The target is a bacterial toxin of the HicA family, the toxic half of a toxin-antitoxin addiction module. The site is mainly one helix and the loop leading into it, flanked by a small sheet and the protein's N terminus.

Target sequence: MWSQLKNLTADELISALLKDGWRPDEASKSAIRGYIKSGSPNVRVTIHYHPKKTFGPNLLKALLADIGWAINDLKRLKLIK

Starting antibody Fv: VH: QVQLLESGAVLARPGTSVKISCKASGFTVSRFFMHWVKQRPGQGLEWIGGNFLPDNDPMYDPKFQGRVTITADTSTSTVFMELSSLRSEDTAVYYCARATERALAYWGQGTLVTVSS VL: DIQMTQSPSSLSASVGDRVTITCKASQDVSDELSWYQQKPEKAPKSLIYYATSLADGVPSRFSGSGSGTDYTLTISSLQPEDFATYYCLQMYYGLATFGGGTKVEIK

Binder residues carry H: or L: for the heavy or light chain and are numbered sequentially along each, while target residues have no prefix. All structures and binding changes here were computed, not measured.

The first mutant, L:Tyr49Met, was predicted to bind far less tightly than the starting design. This framework tyrosine had rested against His48 on a target strand, and with methionine the complex could not be modelled reliably. A flexible chain may be a poor substitute for a flat ring against histidine.

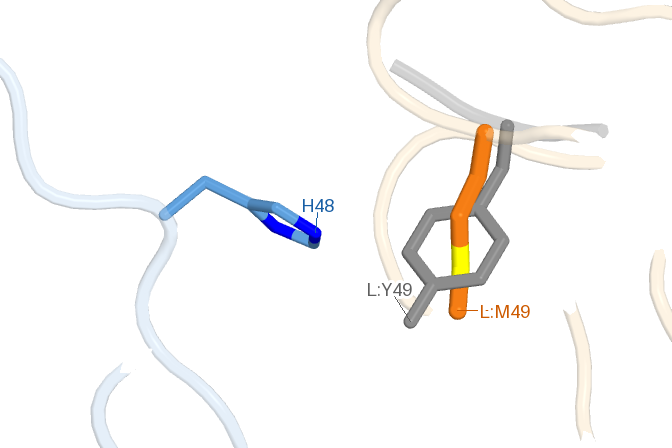
L:Tyr49Met beside His48, with the old side chain gray, the new one orange and the target blue. Each close-up shows one of several predicted models, with close polar atoms joined by dashes; the text follows the consensus of the predictions, so the two can differ.

Relative to the running best, still the starting design, L:Tyr50Asp weakened the predicted association. The CDR-L2 tyrosine had spanned His48, His50 and Leu59. Aspartate kept only His48, adding a backbone hydrogen bond there, while L:Tyr49 and L:Ser53 lost their hold on that histidine. The short acid probably covered too little of the patch.

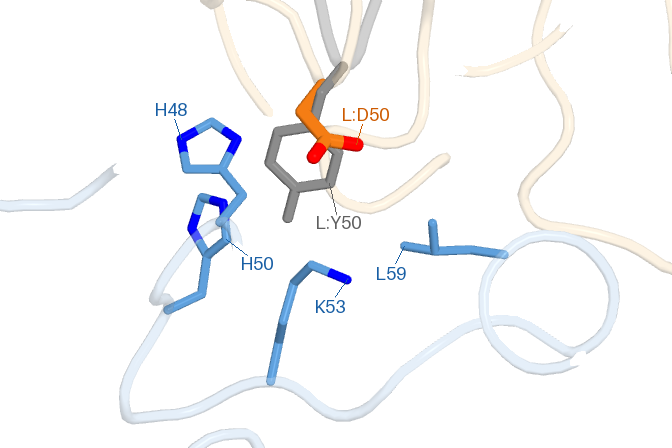
L:Tyr50Asp with His48, His50, Lys53 and Leu59.

The thing to know about H:Arg31Tyr is that it weakened the modelled interaction. The CDR-H1 arginine had only grazed Ala65 and Gly68, and tyrosine grazed Ala65 alone. Such faint contacts do not explain the loss.

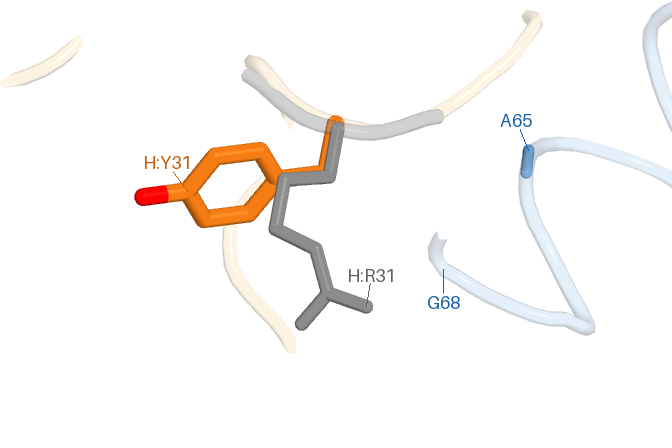
H:Arg31Tyr near Ala65 and Gly68.

With L:Tyr49Leu applied, expected binding was sharply reduced. The tyrosine's contact with His48 again gave way to a complex with no dependable arrangement. Since both leucine and methionine fell short, hydrophobicity alone seems insufficient at this position.

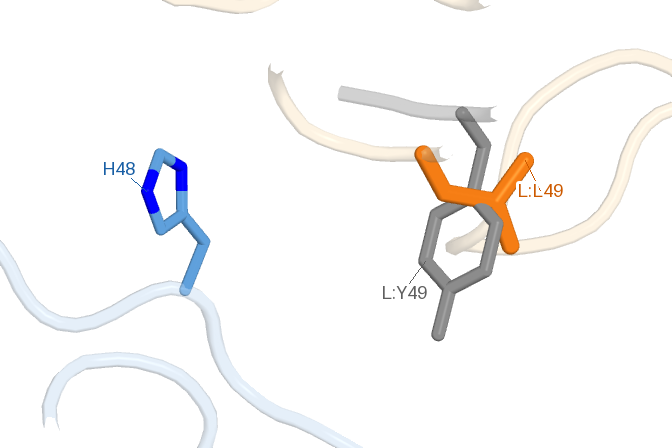
L:Tyr49Leu beside His48.

Following H:Glu101Phe, the binder was predicted to bind much more weakly. This CDR-H3 glutamate had lain against Thr46 and Leu63, its backbone hydrogen-bonded to Asp66. Phenylalanine left the binder's placement uncertain, perhaps because a rigid ring was too bulky for this spot between strand and helix.

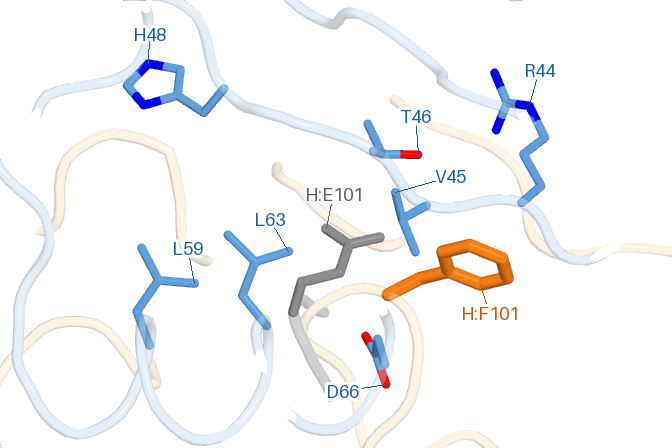
H:Glu101Phe among target residues including Thr46, Leu63 and Asp66.

The L:Met91Asp mutant was expected to bind more tightly than the running best, and took its place. Methionine in CDR-L3 had packed against Asn58 and hydrogen-bonded to it through the backbone, and aspartate kept just the bond. A polar side chain may suit the surroundings of an asparagine better, though no new contact accounted for the gain.

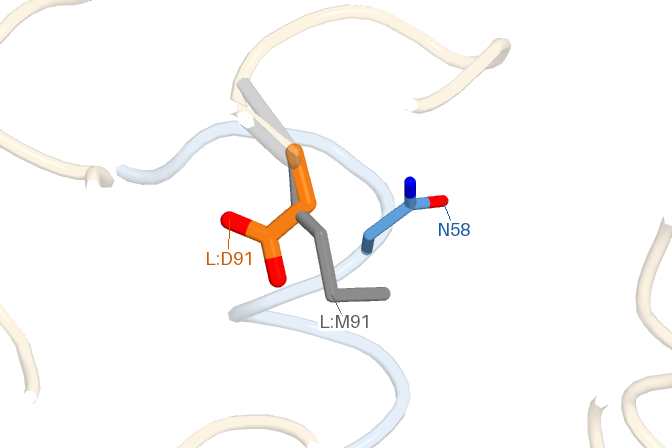
L:Met91Asp beside Asn58.

Relative to that new running best, H:Arg31Pro + H:Phe52Met + L:Tyr50Leu weakened the computed association. Proline traded a hydrogen bond to the Gly68 backbone for packing on Ala65, Gly68 and Trp69. Methionine in CDR-H2 kept Trp2 and Lys61 and added Ala65. Leucine held His48 but gave up His50, Leu59 and a hydrogen bond to Lys53. Elsewhere, H:Phe33 gained Ala62, H:Phe32 lost Ala65 and H:Asp55 let go of Trp2. The shrunken light-chain contact echoed L:Tyr50Asp, but no single swap can be blamed.

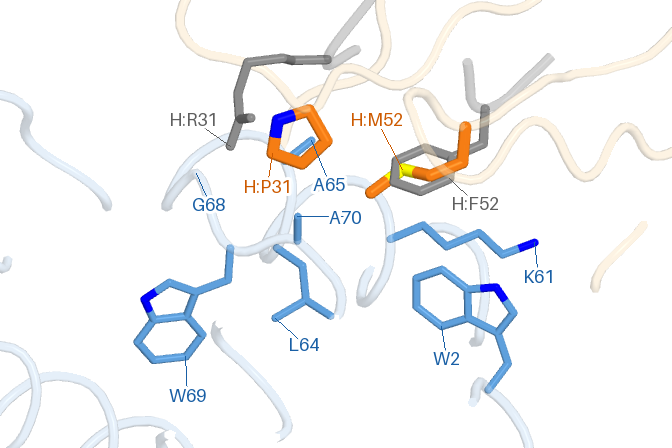
H:Phe52Met and H:Arg31Pro with target residues including Trp2, Lys61, Ala65, Gly68 and Trp69.

As for L:Asp31Glu, it left the predicted interaction about the same and was not kept. Both acids formed a salt bridge from CDR-L1 to Lys53, whose flexible side chain could presumably accommodate either length.

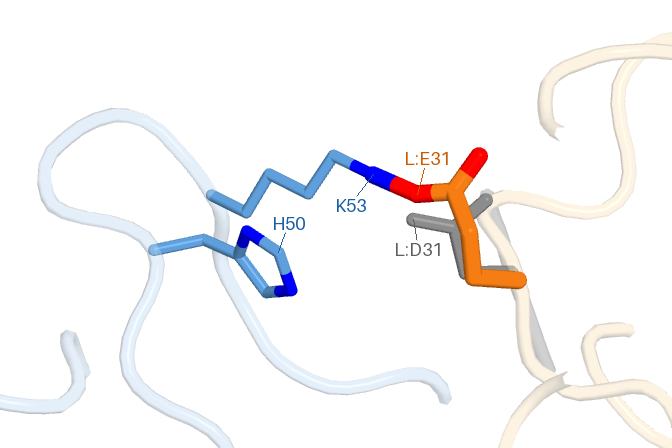
L:Asp31Glu near His50 and Lys53.

With L:Glu32Asp applied, modelled binding was reduced. Both residues touched Leu59, but only glutamate hydrogen-bonded to the backbone of Gly56. Backbone atoms cannot reach out as a lysine can, so losing one carbon probably left the acid too far away.

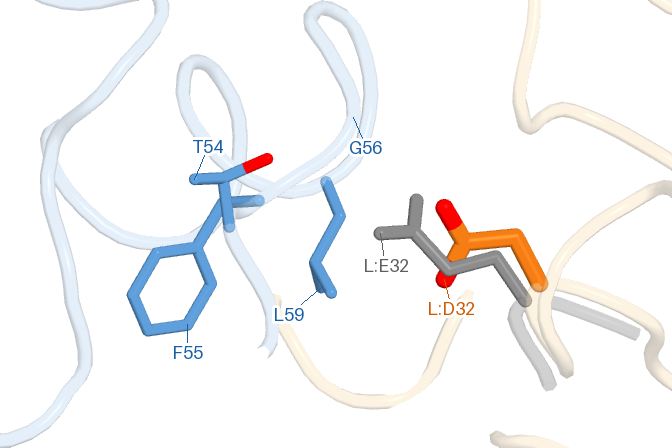
L:Glu32Asp with Thr54, Phe55, Gly56 and Leu59.

Following H:Thr100Arg, the binder was expected to bind far more weakly. The CDR-H3 threonine had merely brushed Ala62 and Asp66, and with arginine no trustworthy complex emerged. Despite the nearby negative charge, there may have been no room for a long side chain against the helix.

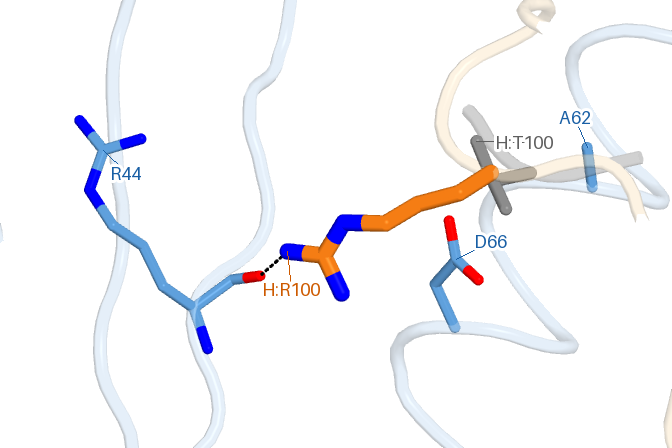
H:Thr100Arg near Arg44, Ala62 and Asp66.

The L:Ser53Phe mutant was predicted to bind less tightly than the running best. Serine's hydrogen bond from CDR-L2 to His48 was replaced by ring packing on Ile32 and His48, and L:Tyr49 lost its own contact with the histidine. Farther off, H:Asp57 gained a salt bridge to Lys61, H:Asp55 stopped packing on Trp2, and H:Glu101 no longer had its charge close to Asp66. The disturbance around His48 apparently outweighed any benefits.

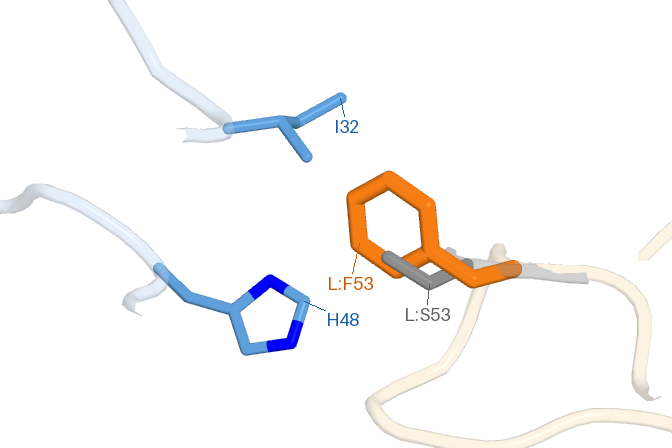
L:Ser53Phe with Ile32 and His48.

Relative to the running best, H:Glu101Ser strengthened the predicted association, and it was carried forward with L:Met91Asp. Glutamate had touched Val45, Thr46 and Leu63 and bonded to the Thr46 backbone, but it also put a negative charge beside Asp66. Serine kept Leu63 and the backbone bond to Asp66, and added a hydroxyl hydrogen bond to that aspartate. Replacing repulsion with a bond likely paid for the lost strand contacts and for the salt bridge between H:Arg98 and Asp66, which also disappeared.

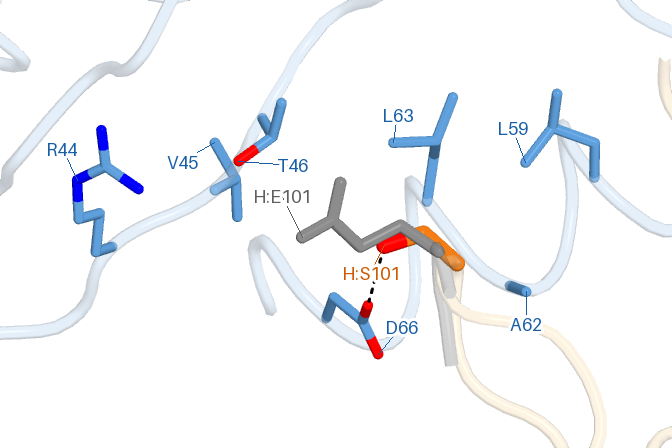
H:Glu101Ser among target residues including Val45, Thr46, Leu63 and Asp66.

The thing to know about L:Gly94Glu is that it left the computed interaction essentially alone, so the running best stood. Glutamate preserved the backbone hydrogen bond from CDR-L3 to Asn58 and added packing on Pro57, with no evident benefit.

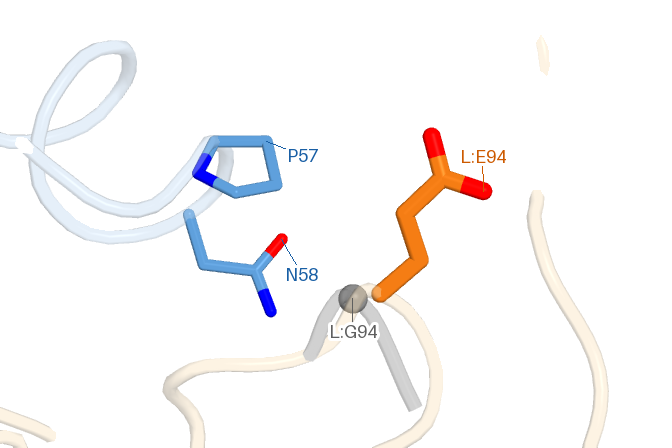
L:Gly94Glu beside Pro57 and Asn58.

With H:Arg31Lys + H:Phe32Ser + L:Gly94Glu applied, predicted binding was enhanced, and all three swaps joined the running best. Lysine skimmed Ala65 where arginine had also skimmed Gly68, serine retained only a trace of phenylalanine's contact with Ala65, and glutamate again met Pro57. Meanwhile H:Phe33 gained Ala62, H:Phe52 gained Leu64 and Ala65, and H:Asp55 left Trp2. A slimmer CDR-H1 may have let those two rings settle onto the helix. L:Gly94Glu had been neutral alone, which suggests a role for the heavy-chain swaps, though neither was isolated.

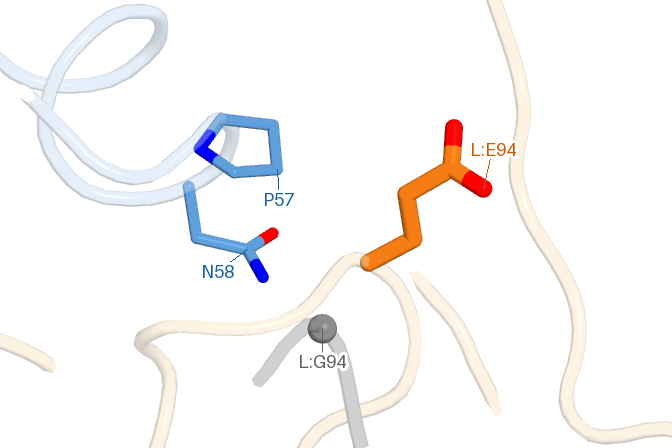
L:Gly94Glu, one of the three swaps, with Pro57 and Asn58.

Following H:Pro54Asp + H:Asp55Thr + H:Ser101Arg, the binder was predicted to bind more weakly. In CDR-H2, the new aspartate kept proline's contact with Ala70 and took over the hydrogen bond to the Ile71 backbone from H:Asp55, while threonine touched Met1 and Ile71. Arginine bonded to Thr46 and packed more widely, but lost serine's side-chain bond to Asp66. H:Lys31 also gained a bond to the Gly68 backbone. Bulk at H:101 may have hurt, as it seemed to with phenylalanine, but the three effects cannot be separated.

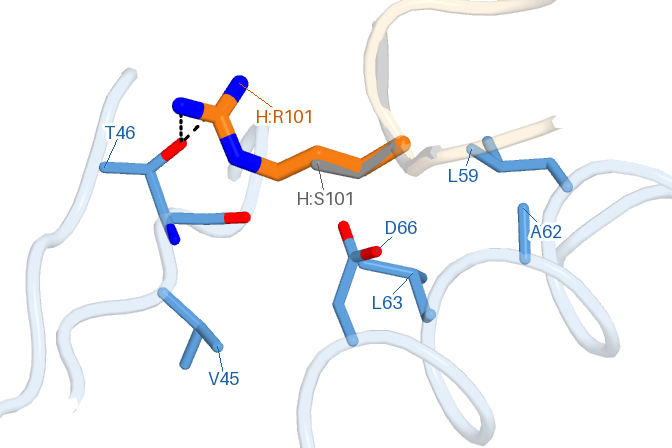
H:Ser101Arg among target residues including Thr46, Leu63 and Asp66.

The best design overall was H:Arg31Lys + H:Phe32Ser + H:Glu101Ser + L:Met91Asp + L:Gly94Glu. It was predicted to bind far better than the start, through a confidently modelled interface.

Final sequence: VH: QVQLLESGAVLARPGTSVKISCKASGFTVSKSFMHWVKQRPGQGLEWIGGNFLPDNDPMYDPKFQGRVTITADTSTSTVFMELSSLRSEDTAVYYCARATSRALAYWGQGTLVTVSS VL: DIQMTQSPSSLSASVGDRVTITCKASQDVSDELSWYQQKPEKAPKSLIYYATSLADGVPSRFSGSGSGTDYTLTISSLQPEDFATYYCLQDYYELATFGGGTKVEIK

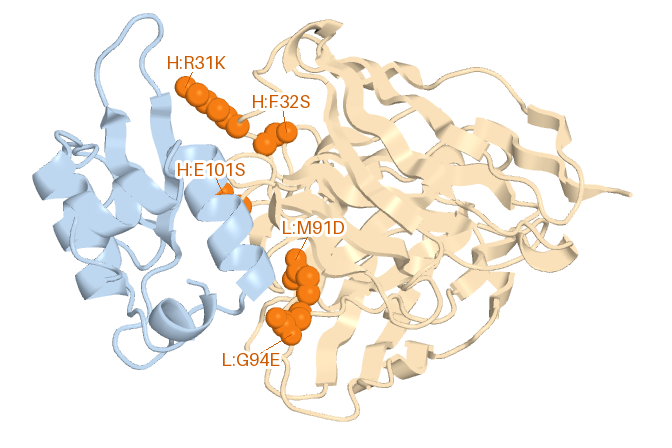
The final complex, with the target pale blue, the binder pale orange and side chains that differ from the start as orange spheres.

For this target, the predictions favored tyrosines at L:49 and L:50 and a small hydrogen-bonding serine at L:53, all gathered around His48. Along the adjoining loop, either acid at L:31 served Lys53, but L:32 needed glutamate's reach to Gly56. Asn58 was held largely by the CDR-L3 backbone, with aspartate preferred to methionine at L:91. On the helix, the best design laid the rings of H:Phe33 and H:Phe52 across the stretch from Asn58 to Ala65, and met Asp66 with a small, neutral hydrogen-bond donor at H:101.

The predictions argued against giving up either light-chain tyrosine at His48, shortening L:32, or keeping an acid at H:101 beside Asp66. They also disfavored aromatic rings at H:31, H:101 and L:53, and a long arginine at H:100.